Q: The target is N-(5'-phosphoribosyl)anthranilate isomerase from Xylella fastidiosa: MNIPPYRTRIKFCGMTRVGDVRLASELGVDAVGLIFASGSSRLLTVSAACAIRRTVAPMVNVVALFQNNSADEIHTVVRTVRPTLLQFHGKEEDAFCRTFNVPYLKAIPMAGAEAKRICTRTLYLKYPNAAGFIFDSHLKGGTGQTFDWSRLPIDLHHPFLLAGGITPENVFDAIAATVPWGVDVSSGIELQPGIKDGDKMRQFVEEVRRADGRRQFGVA

The starting binder is a nanobody: EVQLVESGGGLVQPGGSLRLSCAASGFTFSNNDVIGWVRRAPGKGEELVARINLGYDPTSYADSVKGRFTISADISKNTAYLQMNSLRVEDTAVYYCARRHVSFGSPIYATVYWGQGTLVTVSS

Computed backbone of the complex, before any changes:
């Protein structure tokens, strides 16, 4: 019996060291995230991001993450770091996100007062040009807490990534519960903020692949 | 003519039980389907009360119904179920069956089907 392949995409976010990016590439992740949001413990200068960018393997996406950055800052990153995707975590509107001529992902908070029920229709009307969404369940950045996955709407057509509190220990269940296009991990594979743990990175990839294998053996 | 048809709704006293059914026609449930029960009460938004991924054993439930509601599916009958026990007045709502079907392992081609709903009224 031929079972069609299913593969959950993997994004490693908050990359700050060349060695961690090389390992991510060797492990076959689909994307690395470079953070330019002020206030982040993983914030990069353009110079550091360029050094990292040069070591990213072919066919691995480079996602530049912003939170209410100025257009000038974003243009500088696009011109010099040359990310393949942008990620907006703030209150940016669709019209703003489109101006940089790079496909974008919009982060949607799943925790706090504004995250109670996600109305899919409202979301699509607000961000009609988003290439996809990242549903982020962090209460505060890097806390490791996860959201109630029942808050995620069942009627999502667009590709989405699940983020926030994802770890090697829980990613199997996250994939099973939500059937996402991909998973986005930062603190769950770290030794400390901005410093990745190679064993956790390997374990994370193994658990994603295990979840994909379980899905392929479901009842026919 | 892809359809989901809910049944089993009605009037029940607090503490009672109902079993909702969601019968699929025009397609067959598969291991890449996610089936959910969504309820809408007057003046309230939609609440996903239960979810099952047919390719996995695990289910998930809203906190408001954990321990009282059980979602299941019988693929041979092409039907999903919601067993509702220990019903409360606040469970009064129209209950909808929803199916998110992921084609060829890609969520970008996911399609969503909704049933027409079945009314559950819990009152003394």
């Amino acid at each position: 019996m031929n079972i069609p392949p299913y593969r959950t995409r993997i994004k490693f976010c908050g990359m700050t060291r060349v060695g961690d990016v090389r390992l991510a590439s060797e492990l076959g992740v689909d994307a690395v995230g470079l953070i330019f949001a002020s206030g982040s413990s993983r914030l990069l200068t353009v110079s550091a991001a360029c050094a990292i960018r040069r070591t990213v393997a072919p066919m691995v996406n480079v996602v530049a993450l912003f939170q209410n950055n100025s257009a000038d800052e974003i243009h500088t990153v696009v011109r010099t770091v040359r990310p393949t995707l942008l990620q907006f975590h703030g209150k940016e509107e669709d019209a703003f996100c489109r101006t940089f001529n790079v496909p974008y992902l919009k982060a949607i908070p799943m925790a706090g007062a504004e995250a109670k029920r996600i109305c899919t229709r409202t979301l699509y009307l607000k961000y009609p040009n988003a290439a996809g969404f990242i549903f982020d369940s962090h209460l505060k950045g890097g806390t490791g807490q996860t959201f109630d996955w029942s808050r995620l709407p069942i009627d999502l057509h667009h590709p989405f990534l699940l983020a926030g509190g994802i770890t090697p220990e829980n990613v199997f269940d996250a994939i099973a519960a939500t059937v996402p296009w991909g998973v986005d991990v930062s603190s769950g594979i770290e030794l400390q903020p901005g410093i990745k743990d190679g064993d956790k990175m390997r374990q994370f990839v193994e658990e994603v692949r295990r979840a994909d294998g379980r899905r392929q053996f479901g009842v026919a | 003519e892809v359809q989901l048809v809910e049944s089993g709704g009605g009037l029940v006293q607090p503490g009672g039980s109902l079993r909702l059914s969601c019968a699929a026609s025009g397609f067959t449930f598969s291991n890449n389907d996610v089936i959910g029960w969504v309820r809408r009460a007057p003046g309230k938004g939609e609440e996903l009360v239960a979810r099952i991924n047919l390719g996995y054993d695990p289910t998930s439930y809203a906190d408001s119904v954990k321990g009282r509601f059980t979602i299941s599916a019988d693929i041979s009958k092409n039907t999903a179920y919601l067993q509702m026990n220990s019903l409360r007045v606040e469970d009064t709502a129209v209950y909808y069956c929803a199916r998110r079907h992921v084609s060829f392992g890609s969520p970008i081609y996911a399609t969503v089907y909704w049933g027409q709903g079945t009314l559950v009224t819990v009152s003394s």

How does it sit on the target?

A: Binder Arg51, Asn53 and Tyr56 in CDR2 meet the target helices around Ala176 and Arg215, while CDR3 lies along the target loop from Ile154 to Pro159. Numbering is sequential along each chain. All structures and binding changes here are computed, with no measurement to confirm them.

Q: What does the mutation Arg51Met do?

A: Binder Arg51 hydrogen-bonds to the backbone of target Leu152 and Ala177. The candidate is inferior to the start by the score. It has no reliable pose, but methionine's side chain cannot donate such bonds, a plausible cost.

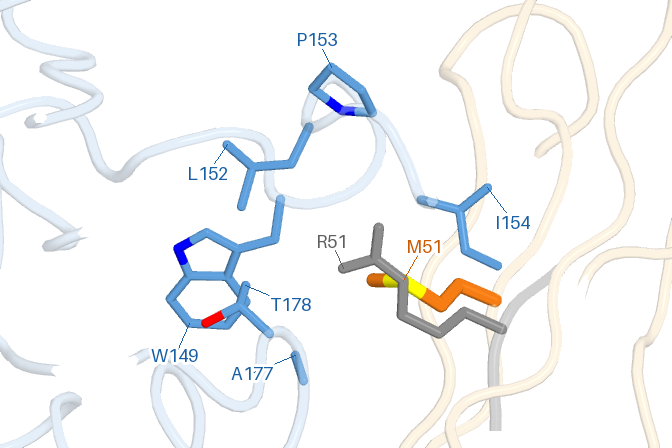
Arg51Met near target Leu152 and Ala177, with the old side chain gray, the new one orange and target residues blue. Only one of the repeated predictions is pictured each time, with dashes for its possible hydrogen bonds; the description keeps to bonds found in a majority of the models.

Q: What about Asn32Tyr, in CDR1?

A: Binder Asn32 only grazes target Arg215. The score is essentially unchanged, so the start remains the working design. The ring's placement is too uncertain to interpret.

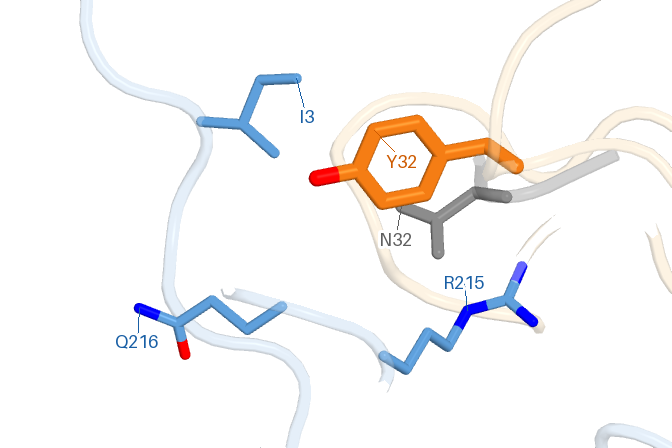
Asn32Tyr beside target Ile3, Arg215 and Gln216.

Q: And Arg51Lys?

A: This replaces the same arginine that bonds to target Leu152 and Ala177. It scores about level and is not adopted. Its pose is unresolved, but since lysine is tolerated and methionine is not, a positively charged hydrogen-bond donor may be what counts.

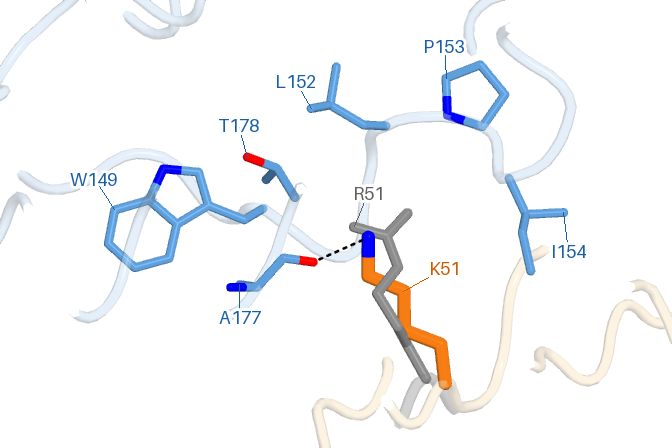
Arg51Lys among target Trp149, Leu152 and Ala177.

Q: How does Val112Tyr fare in CDR3?

A: Binder Val112 rests against target Asp155 and His157. By the score, tyrosine is inferior. No dependable pose emerges, so crowding of the loop by the larger ring is only a guess.

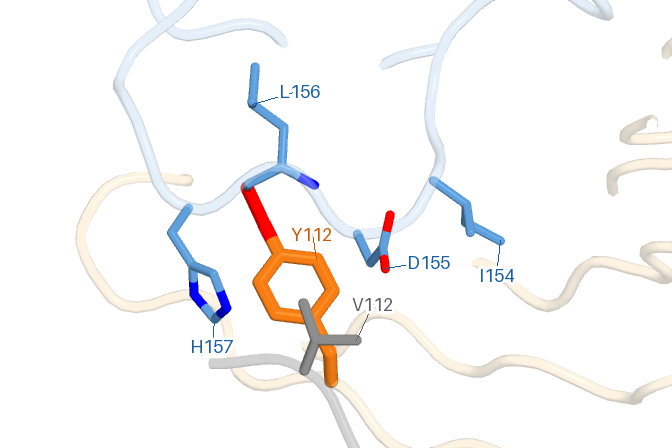
Val112Tyr next to target Asp155 and His157.

Q: What happens with Asn53Ser?

A: Binder Asn53 hydrogen-bonds to the backbone of target Ala176. This candidate is superior by the score and becomes the working design. Serine keeps the bond and adds contact with target Ala177. Binder Pro58 also reaches that alanine, and binder Leu48 meets target Ile154. The shorter side chain probably lets CDR2 settle closer to the helix.

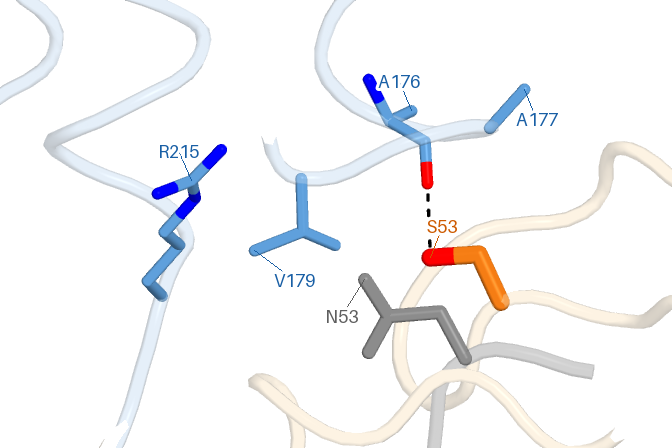
Asn53Ser beside target Ala176 and Ala177.

Q: With that serine in place, what does Tyr109Phe do?

A: Binder Tyr109, in CDR3, lies against target His158 and Pro159. The two designs score alike, and tyrosine stays. Phenylalanine touches target Pro159, Pro180 and Trp181, suggesting that the ring matters more than the hydroxyl in this design.

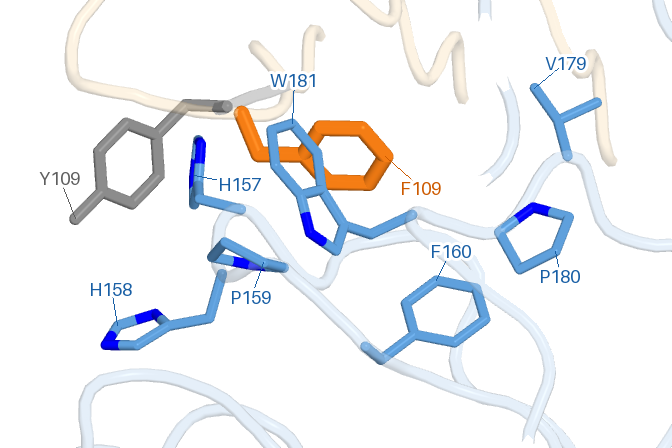
Tyr109Phe among target Pro159, Pro180 and Trp181.

Q: And next door, Ala110Thr?

A: Binder Ala110 makes a backbone-to-backbone hydrogen bond with target His157. Threonine is inferior by the score. It still touches that histidine but loses the bond, perhaps because its branched side chain holds the backbones apart.

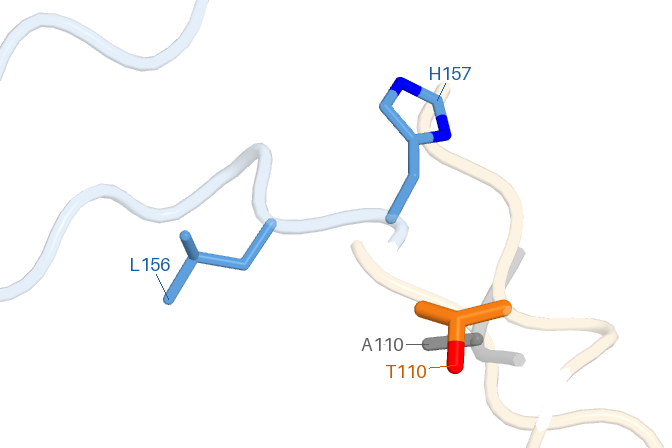
Ala110Thr alongside target Leu156 and His157.

Q: What comes of Ile108Glu?

A: Binder Ile108, in CDR3, contacts target Pro159 and Trp181. The candidate is far superior by the score, and the mutation is carried forward. Glutamate hydrogen-bonds to target His157 and lies against both it and His158; a carboxylate likely suits these histidines, which can donate hydrogen bonds.

The surroundings shift too. Binder Tyr109 gains contact with target Phe160 and a bond to the backbone of target Val179. Binder Arg100 trades its bonds to the target backbone at Leu156 and Val179 for one at Ile154, and binder Ser53 loses touch with target Ala177. The gain may partly reflect this rearrangement.

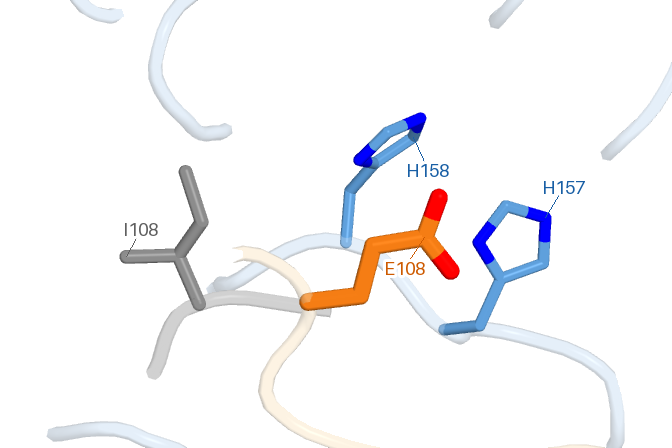
Ile108Glu near target His157 and His158, with the old binder laid onto the new pose.

Q: What about Ser103Gly, in the same loop?

A: Binder Ser103 just brushes target Tyr6. By the score, the candidate is far inferior to the working design. Glycine brushes that tyrosine too, so local contacts do not explain the drop. However, binder Arg100 reverts to its earlier backbone partners, and binder Tyr109 loses packing against target His157 and His158. Glycine's flexibility may unsettle CDR3.

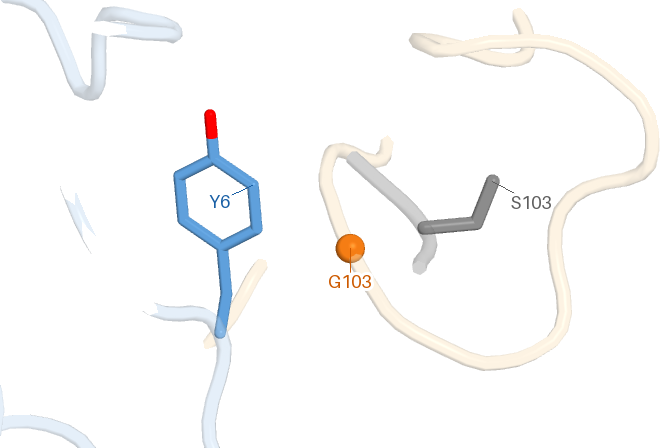
Ser103Gly beside target Tyr6.

Q: How does Phe104Trp compare?

A: Binder Phe104 leans on target Tyr6. The result is a near tie, so phenylalanine stays. Tryptophan instead reaches target Pro5, Val179, Trp181 and Arg215, apparently exchanging one packing arrangement for another of similar worth.

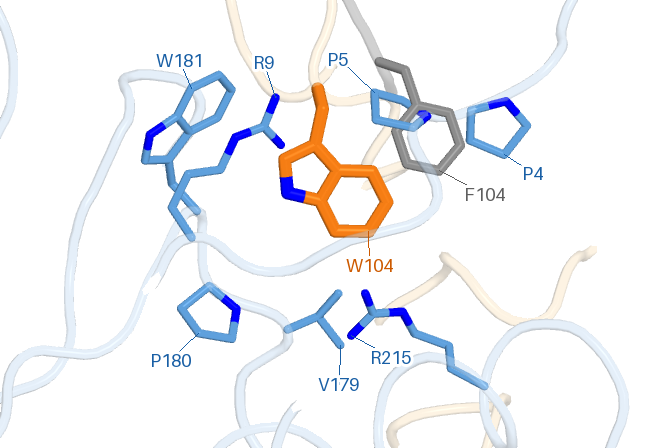
Phe104Trp among target Pro5, Val179, Trp181 and Arg215.

Q: And Arg100Thr?

A: Binder Arg100 bonds to the backbone of target Ile154 and Thr178 and presses against target Leu156 and Phe160. Threonine is far inferior by the score. Its pose is uncertain, but it is probably too short to bridge these two stretches of target backbone.

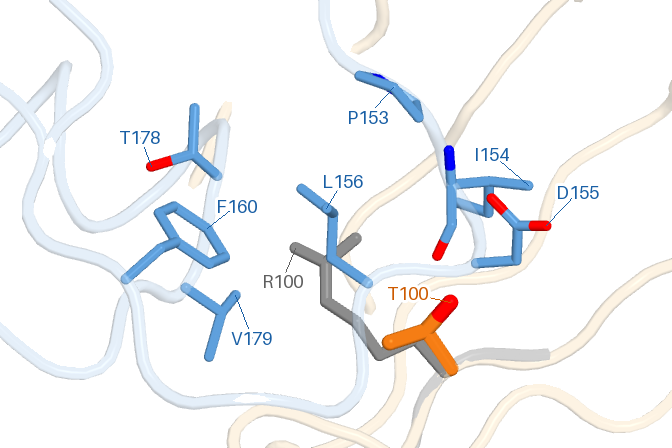
Arg100Thr near target Ile154, Leu156, Phe160 and Thr178, with the variant laid onto the earlier design's pose.

Q: Back in CDR2, what does Pro58His do?

A: Binder Pro58 sits against target Ala176. Far superior by the score, this candidate becomes the working design. Histidine touches target Ala176 and Ala177. Binder Tyr56 gains a hydrogen bond to target Arg215, and binder Phe104 reaches target Arg7. Binder Arg51 loses a bond to the backbone of target Trp149, and binder Val112 parts from target His157. Either the new ring or release from proline's backbone constraint could be responsible.

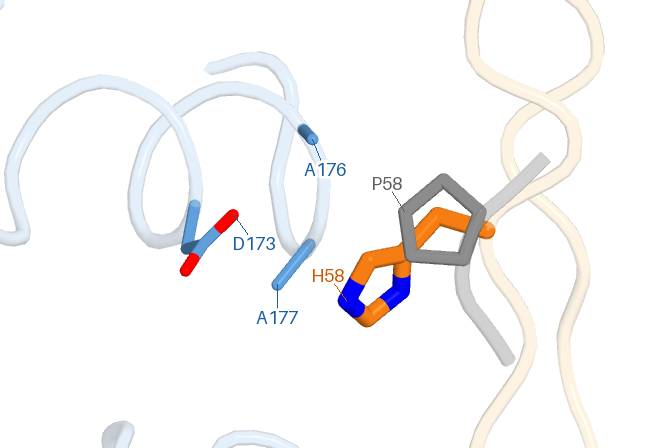
Pro58His beside target Asp173, Ala176 and Ala177.

Q: What about nearby Gly55Ala?

A: Binder Gly55 makes only glancing contact with target Arg214 and Arg215. The score hardly moves, and glycine is retained. Alanine meets target Arg215, but binder Asn32 loses its packing there and binder Ser60 leaves target Trp149, so the changes may cancel.

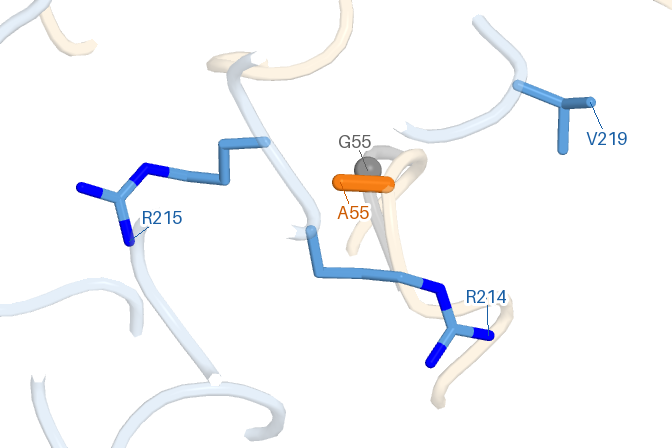
Gly55Ala near target Arg214, Arg215 and Val219.

Q: And His58Ala?

A: Binder His58 lies across target Ala176 and Ala177. Alanine is comparable by the score, so histidine stays. Of that pair, alanine touches only Ala176. Binder Arg51 regains its bond to target Trp149 and contacts target Ile154, while binder Ser60 loses that tryptophan. Since so small a side chain suffices, the earlier gain probably owes more to removing proline than to adding histidine.

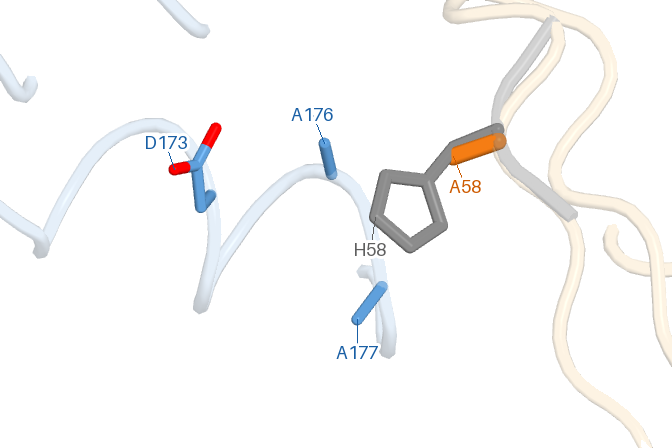
His58Ala beside target Asp173, Ala176 and Ala177.

Q: Which design ranks highest overall?

A: Asn53Ser + Pro58His + Ile108Glu, which is far superior to the start by the score and has a confidently predicted interface: EVQLVESGGGLVQPGGSLRLSCAASGFTFSNNDVIGWVRRAPGKGEELVARISLGYDHTSYADSVKGRFTISADISKNTAYLQMNSLRVEDTAVYYCARRHVSFGSPEYATVYWGQGTLVTVSS

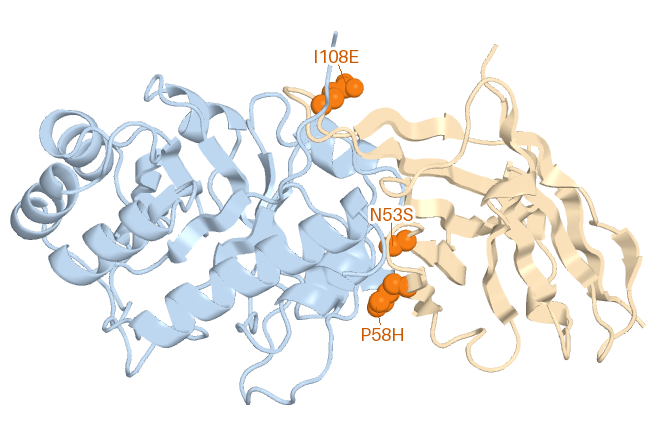
The whole final complex, with the target pale blue, the binder pale orange and the side chains that differ from the start as orange spheres.

Q: What does this target want from a binder?

A: The predictions favor long, positive hydrogen-bond donors facing its exposed backbone: arginine at binder position 100, and arginine or possibly lysine at 51. Against the target helix bearing Ala176, they favor a small polar serine at binder position 53 and histidine or alanine over proline at 58. Glutamate is preferred to isoleucine at binder position 108, near target His157, though it is not among the final model's main contacts and may act partly through loop shape.

Binder aromatics supply much of the modelled packing: Tyr56 against the helices, Phe104 by target Tyr6 and Trp181, Tyr109 along target His157 to Phe160, and framework Trp114 on target Ile154 and Asp155. Extra bulk at binder positions 32, 55 and 104 brings no clear benefit. For predicted binding, the substitutions to avoid in the binder are methionine at 51, threonine at 100 or 110, glycine at 103 and tyrosine at 112.